Variants of a minibinder against a bifunctional nuclease family protein

Our target is a bifunctional nuclease family protein from Spirochaetota.

Here is the target sequence, which may be a single domain: MTLCRVEVASIYLDESTGSPIVVLKDTASDNVLPILIAPLEASLIAIELEGKRPARPLTHDLIASILAALQWSVESVVVEDLRNNIFYAKITLVSGETRLEIDSRPSDAIALSLRTRSPIFVRKKVFALAMGIEQAVKKMDEETLREMLEDMEIDDAGGKMM

And here is the starting minibinder: QKEEEKREKREELKNFLAVKFLMFKNGLEKDNADYSDKEIKEGMVDFYKKLEKNGLKFYLSTALKDFKEFMEERRAQ

Predicted structure:
């Protein structure tokens, strides 16, 4: 199905909130997709974006080295679905004519893509789903919106970070 | 059947609002703004109603910047 090429536009690493956000931007439009991710993975992404190279390999460096030693490479990563505000990603690995698809958190897929310089895509339906949810919120009457904001659960945000 | 779909949709919207609340809170705290959770939630209500009234285009990244500016203007008044 239709894929949108994206780049990491920004990453927010705010220790006080505990809720880092990576922002993916469609290279062909003004559309962006913010994804909540875990603090460790956010730090790893930030290191790659700054071009810094730690003295010892970090987790995604090690994964890339293992793949290379086994003669596999990362072909692409795709943020492929959004269900109940949880994003799902897929890493496509290639070795010769053989391909494997690995389920992944978006945070790990993005970190690995940056380390291996592989392209990042988002399915067009993921953008549409996020925008549709946003429009429903925007059209919500004031009383209902206030009620939902008071009734929402935030305790699960850490476990659902990508 | 129809009641289950309404319940699932309501839960989806609540989860979206939780993510947006955290994103807005994170963005405000990065600027050293001193807002309580209640102030942020009340600001979000006013912000979304302003967007609806004005028909403004909504981008998640742009909305964070717009929300931060909105909250600054709101506090200054």
């Amino acid at each position: 199905m239709t894929l949108c090429r994206v780049e990491v536009a920004s990453i927010y690493l705010d220790e006080s909130t505990g809720s880092p956000i990576v922002v993916l931007k469609d290279t062909a439009s003004d559309n962006v997709l913010p994804i909540l991710i875990a603090p460790l993975e956010a730090s790893l992404i930030a290191i790659e974006l700054e071009g810094k190279r730690p003295a010892r390999p970090l987790t995604h460096d090690l994964i890339a080295s293992i793949l290379a030693a086994l003669q596999w490479s990362v072909e692409s990563v795709v943020v492929e679905d959004l269900r109940n505000n949880i994003f799902y990603a897929k890493i496509t690995l290639v070795s010769g004519e053989t391909r494997l698809e690995i389920d992944s958190r978006p945070s790990d897929a993005i970190a690995l893509s940056l380390r291996t310089r592989s392209p990042i895509f988002v399915r067009k339906k993921v953008f549409a789903l996020a925008m549709g949810i946003e429009q429903a919120v925007k059209k919500m009457d004031e009383e209902t919106l206030r009620e939902m904001l008071e009734d929402m659960e935030i305790d699960d945000a850490g476990g659902k970070m990508m | 059947q129809k009641e289950e779909e309404k319940r699932e949709k309501r839960e989806e919207l609540k989860n979206f609002l939780a993510v947006k609340f955290l994103m807005f809170k994170n963005g405000l705290e990065k600027d050293n703004a001193d807002y309580s959770d209640k102030e942020i939630k009340e600001g979000m209500v006013d912000f979304y109603k302003k967007l609806e009234k004005n028909g403004l285009k909504f981008y998640l990244s742009t909305a964070l910047k717009d929300f931060k500016e909105f909250m600054e203007e709101r506090r200054a008044q």

Every structure and every effect on binding that we discuss comes from computation, not from an experiment.

We begin with L13F, V19Q and M23N, and this variant is predicted to bind far worse than its parent, the starting design. The original side chains, all on the binder's first helix, lie against the target's Met140, Met148, Leu36, Ile21 and Pro34. The variant cannot be placed reliably, perhaps because two polar amides suit that greasy surface poorly.

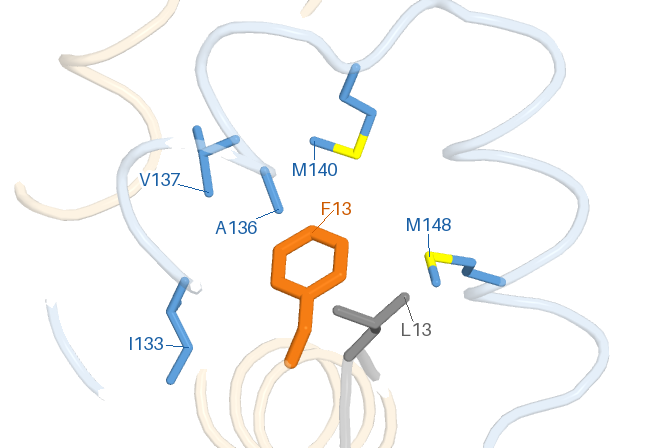
L13F with target Ile133, Met140 and Met148; the old side chain is gray, the new one orange and target residues blue. Each close-up shows one of several predicted models, with close polar atoms joined by dashes; the text counts only contacts that most of the models share.

Trial 2 combines E12L, M44E and Y59L, and predicted binding is far worse. In the parent, binder Met44 rests on target Leu149, where a charge could be costly. Without a trustworthy model, though, we cannot separate that from changes beside target Ile133, Asp30 and Asn31.

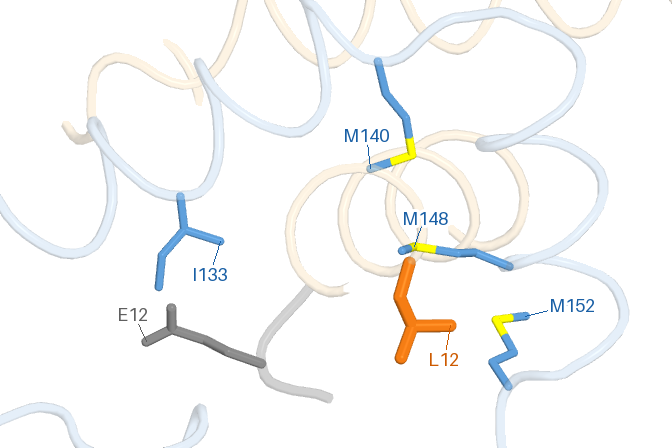
E12L laid onto the parent's pose, with target Ile133 and Met140.

With F16I, V45I and L60I, trial 3 is also predicted to bind far worse. The parent's Phe16 covers target Ile133, Glu134 and Val137. All three replacements stay hydrophobic, yet no convincing complex emerges, which suggests that shape matters too.

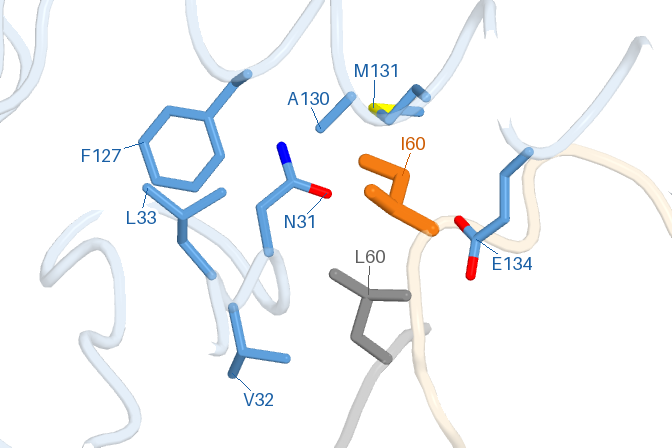
L60I on the parent's pose, with target Val32, Phe127 and Met131.

Trial 4 pairs A18K with V19A, and the prediction is much worse binding. The original residues touch target Met152 and Leu36, respectively. The new arrangement is too uncertain for contacts to explain the loss.

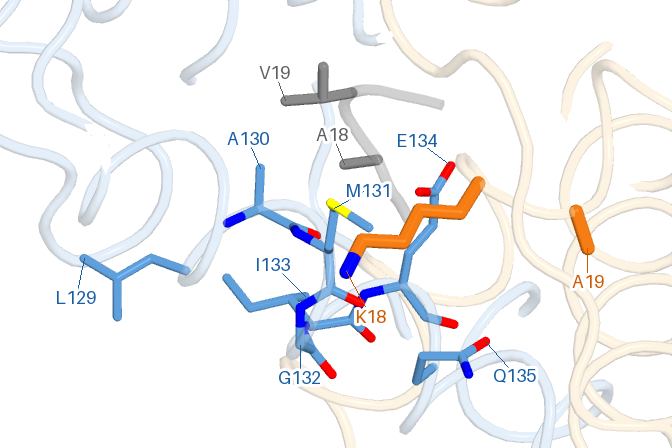
A18K and V19A on the parent's pose, with target Ala130, Ile133 and Glu134.

In trial 5, V19G and L22S give a variant predicted to bind worse. Binder Gly19 lets go of target Leu36, Ser22 only grazes target Ile154, and binder Lys20 loses its salt bridge to target Glu134. Less buried hydrophobic surface is a plausible cause, and glycine can also loosen a helix.

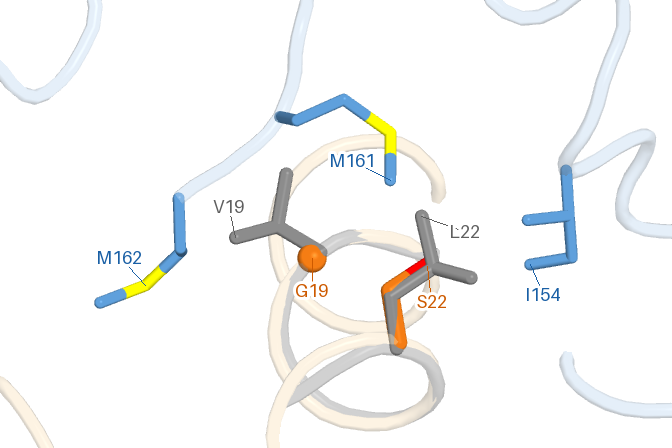
L22S and V19G with target Ile154, Met161 and Met162, the parent laid onto the new pose.

Trial 6 makes F21V, K30I and E52M, and binding is predicted to be worse. Binder Val21 still reaches target Met152 and Ile154, and Met52 still meets target Lys138. Position 30 trades a backbone hydrogen bond to target Asp14 for contact with Tyr12. That trade, or the missing ring at 21, may be responsible.

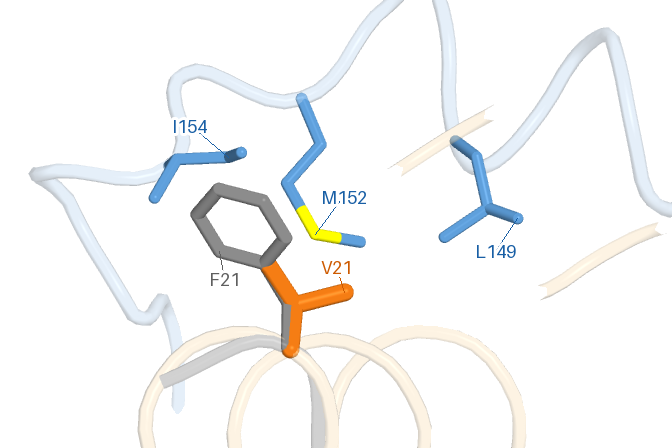
F21V with target Leu149, Met152 and Ile154, the parent laid onto the new pose.

Trial 7, A18K with F58I, is predicted to bind better and becomes the parent. Binder position 18 shifts from target Met152 to Ile154, while position 58 gives up its contact with target Glu134. Lysine's long hydrocarbon stem may offer useful reach, but A18K was also in trial 4, so we cannot credit it alone.

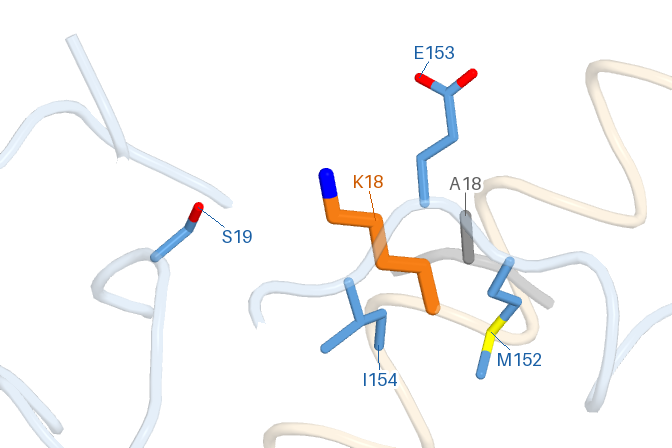
A18K with target Met152, Glu153 and Ile154.

Trial 8 adds D37R, Y48E and L51D, and is predicted to bind far worse than this new parent. Binder Tyr48 normally hydrogen-bonds to target Glu134 and leans on Val137 and Lys138. We have no dependable model of the variant, but a glutamate there would remove the ring and could repel Glu134.

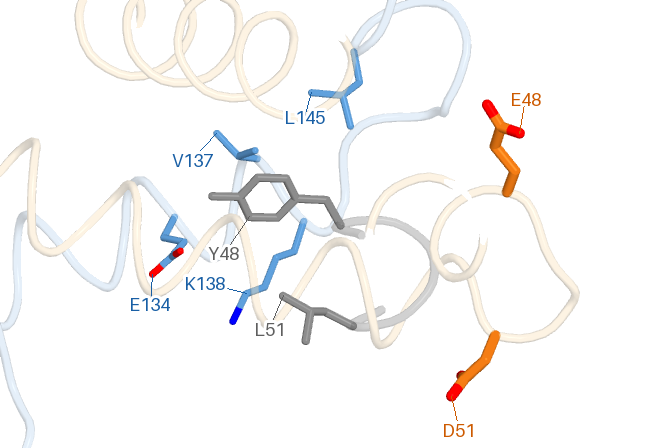
Y48E and L51D on the parent's pose, with target Glu134, Val137 and Lys138.

For L60S and L64K in trial 9, the prediction is again far worse binding. The parent's Leu60 sits against target Glu134, and its Leu64 just brushes target Tyr12. The variant finds no clear placement; losing both leucines might disturb the binder's own fold as well as the interface.

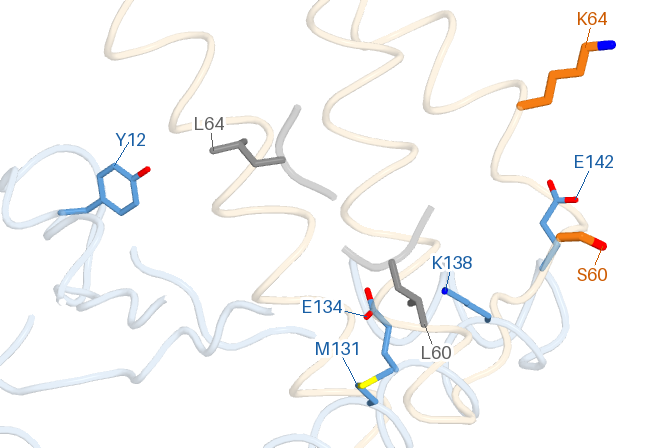
L60S and L64K on the parent's pose, with target Tyr12, Met131 and Glu134.

Trial 10 brings L17V and K30F, with much worse predicted binding. Binder Leu17 nestles among target Val137, Leu145, Met148 and Leu149, whereas Lys30 hardly engages the target. Valine is shorter and less comfortable in a helix, so it may underfill that patch, although the new contacts are uncertain.

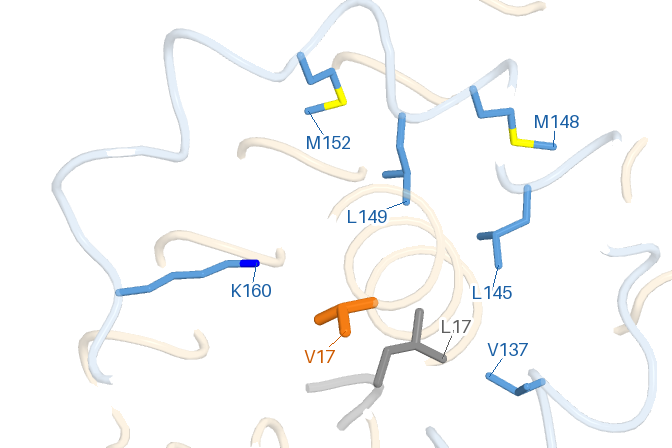
L17V with target Val137, Leu145, Met148 and Leu149.

In trial 11, K14W and F21M make predicted binding far worse. Tryptophan cannot keep binder Lys14's salt bridge to target Asp151, and methionine removes the ring lying on target Met152 and Ile154. Lacking a reliable complex, we can suspect either.

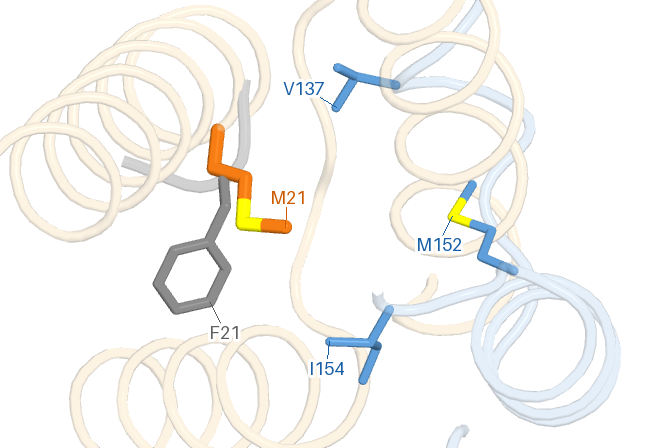
F21M with target Val137, Met152 and Ile154.

Trial 12, N26I with S61D, is likewise predicted to bind far worse. In the parent, binder Asn26 meets target Tyr12 and binder Ser61 meets target Asp30. The variant's position is unresolved, but repulsion between two aspartates is a reasonable guess.

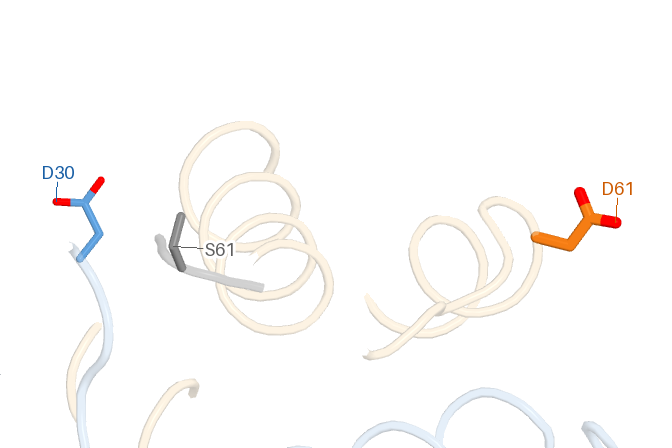
S61D on the parent's pose, with target Asp30.

Trial 13 combines V19A and L56E; it is predicted to bind better, and we carry both forward. Binder Ala19 keeps the contact with target Pro34, and Glu56 keeps the backbone hydrogen bond to target Lys138, whose charge it may complement. Elsewhere, binder Lys18 gains target Leu36, and binder Leu22 and Glu29 engage target Tyr12. Notice that the parent now contains both mutations from trial 4, so their effect apparently depends on context.

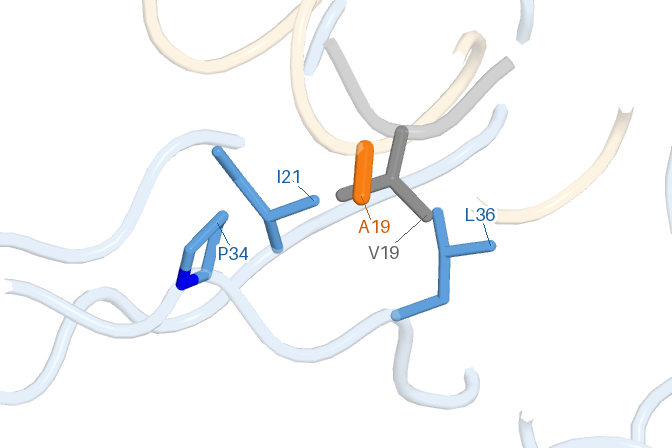
V19A with target Ile21, Pro34 and Leu36.

With L13W and F21L in trial 14, predicted binding becomes far worse. Binder Trp13 leaves target Met148 for Ala136 and Val137, while Leu21 touches target Leu149, Met152 and Ile154. The salt bridge from binder Lys14 to target Asp151 disappears, as does binder Phe16's contact with target Val137. The bulky indole may be shifting the helix.

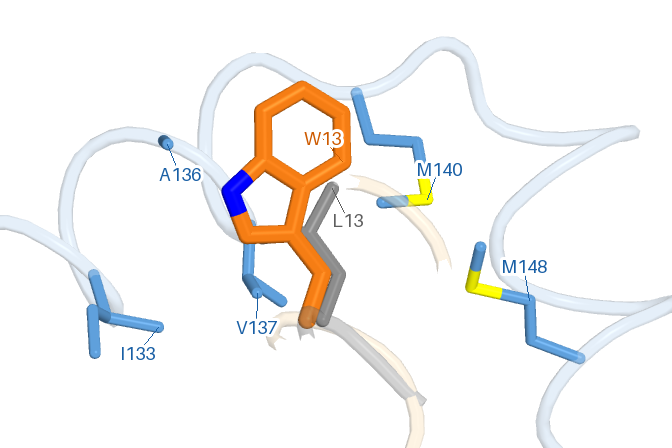
L13W with target Ala136, Val137, Met140 and Met148.

Trial 15 makes E11D, L17Y and L51K, is predicted to bind better, and becomes the parent. Binder Tyr17 keeps leucine's partners, target Val137, Leu145, Met148 and Leu149, and may fill that patch more fully. Nearby, binder Leu13 gains target Ile133 and Val137. Position 11 loses a salt bridge to target Lys160, and position 51 stays against target Lys138. We cannot assign the gain to any single mutation.

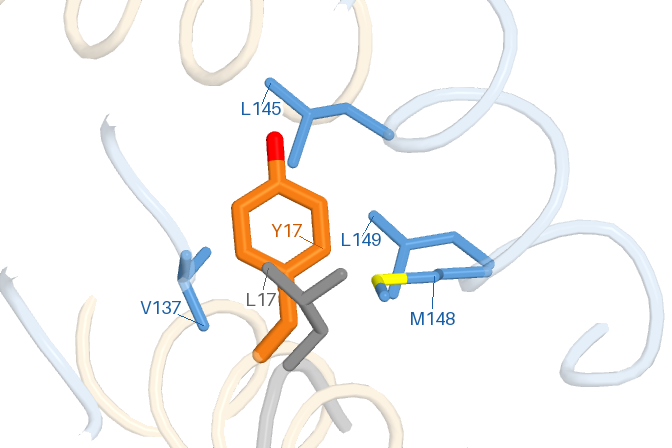
L17Y with target Val137, Leu145, Met148 and Leu149.

For trial 16, E12L and K25I, we get far worse predicted binding. The parent's Lys25 forms a salt bridge to target Asp14 and a hydrogen bond to Ser16, which isoleucine's side chain cannot supply. E12L, beside target Asn85 and Ile133, may contribute too, since neither variant carrying it yields a credible complex.

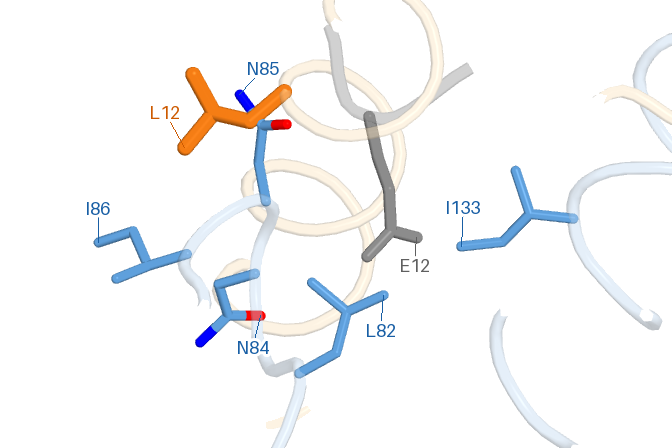
E12L on the parent's pose, with target Asn84, Asn85 and Ile133.

Trial 17, E8F with K18M, is predicted to bind about the same, so the parent stays. Binder Phe8 makes no lasting target contact. Met18 keeps lysine's packing against target Leu149 and Met152 without the salt bridge to Asp151. The charge may be dispensable, or a new bridge from binder Arg10 to target Glu147 may compensate.

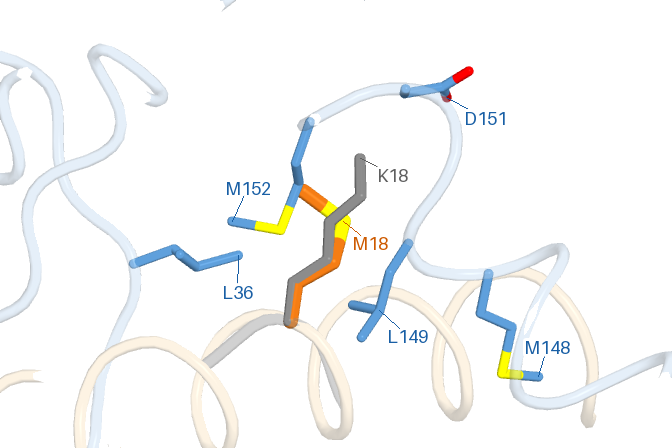
K18M with target Leu149, Asp151 and Met152.

In trial 18, D11G, E12V and K14Q leave predicted binding essentially unchanged and are not kept. Binder Gly11 makes a backbone hydrogen bond to target Asn85, and Val12 still lies against target Asn85 and Ile133. Gln14 swaps the bridge to target Asp151 for a hydrogen bond to target Met148's backbone, and binder Arg10 again pairs with target Glu147. Gains and losses seem to balance.

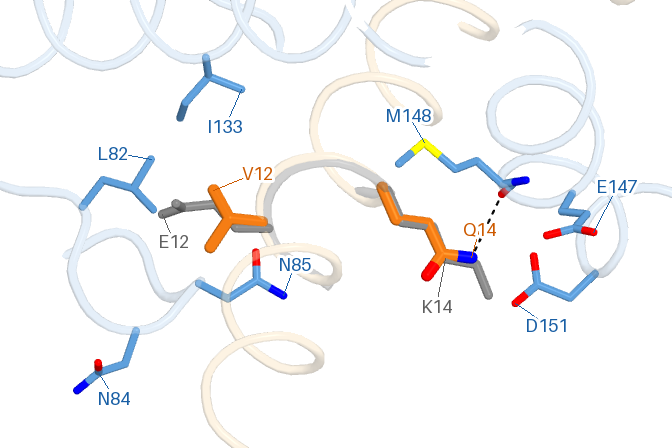
E12V and K14Q with target Asn85, Ile133, Met148 and Asp151.

Trial 19 pairs K20Y with N26R and is predicted to bind far worse. Tyrosine cannot preserve binder Lys20's salt bridge to target Glu134, and arginine may crowd target Tyr12, where binder Asn26 sits. Both remain guesses, because the variant has no well-defined placement.

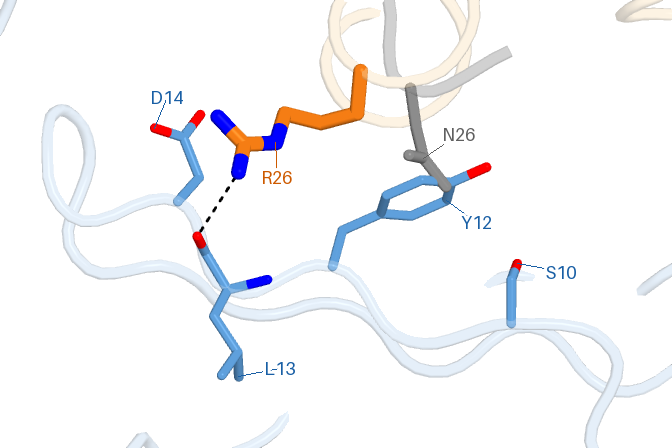
N26R with target Ser10, Tyr12 and Asp14.

The best design is therefore that of trial 15, carrying E11D, L17Y, A18K, V19A, L51K, L56E and F58I. Its interface is modelled with confidence, and it is predicted to bind far better than the start.

Here is its sequence: QKEEEKREKRDELKNFYKAKFLMFKNGLEKDNADYSDKEIKEGMVDFYKKKEKNGEKIYLSTALKDFKEFMEERRAQ

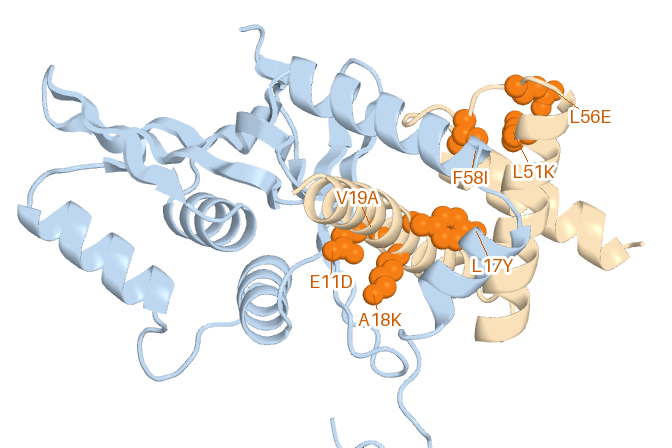
The whole final complex, with the target pale blue, the binder pale orange and side chains that differ from the start as orange spheres.

So what does this target want? The predictions favor a hydrophobic face on the binder's first helix: Leu13, Phe16, Tyr17 and Phe21 against the target's Ile133, Val137, Met140, Leu145, Met148, Leu149 and Met152. Alongside these, a small Ala19 and nonpolar Leu22 and Met23 cover the target's strands around Ile21 and Pro34.

Around that core, the models favor matched polar partners: binder Lys20 and Tyr48 for target Glu134, binder Lys25 for target Asp14, and binder Glu52 for target Lys138. Binder positions 14 and 18 appear to accept long side chains with or without a charge.

As for what to avoid, the mutations came in groups, so our advice is tentative. The predictions disfavor aromatic bulk at binder position 13, smaller side chains at 16, 17 and 21, polar replacements at 22, 23 and 60, and acidic residues facing target Asp30 or Glu134.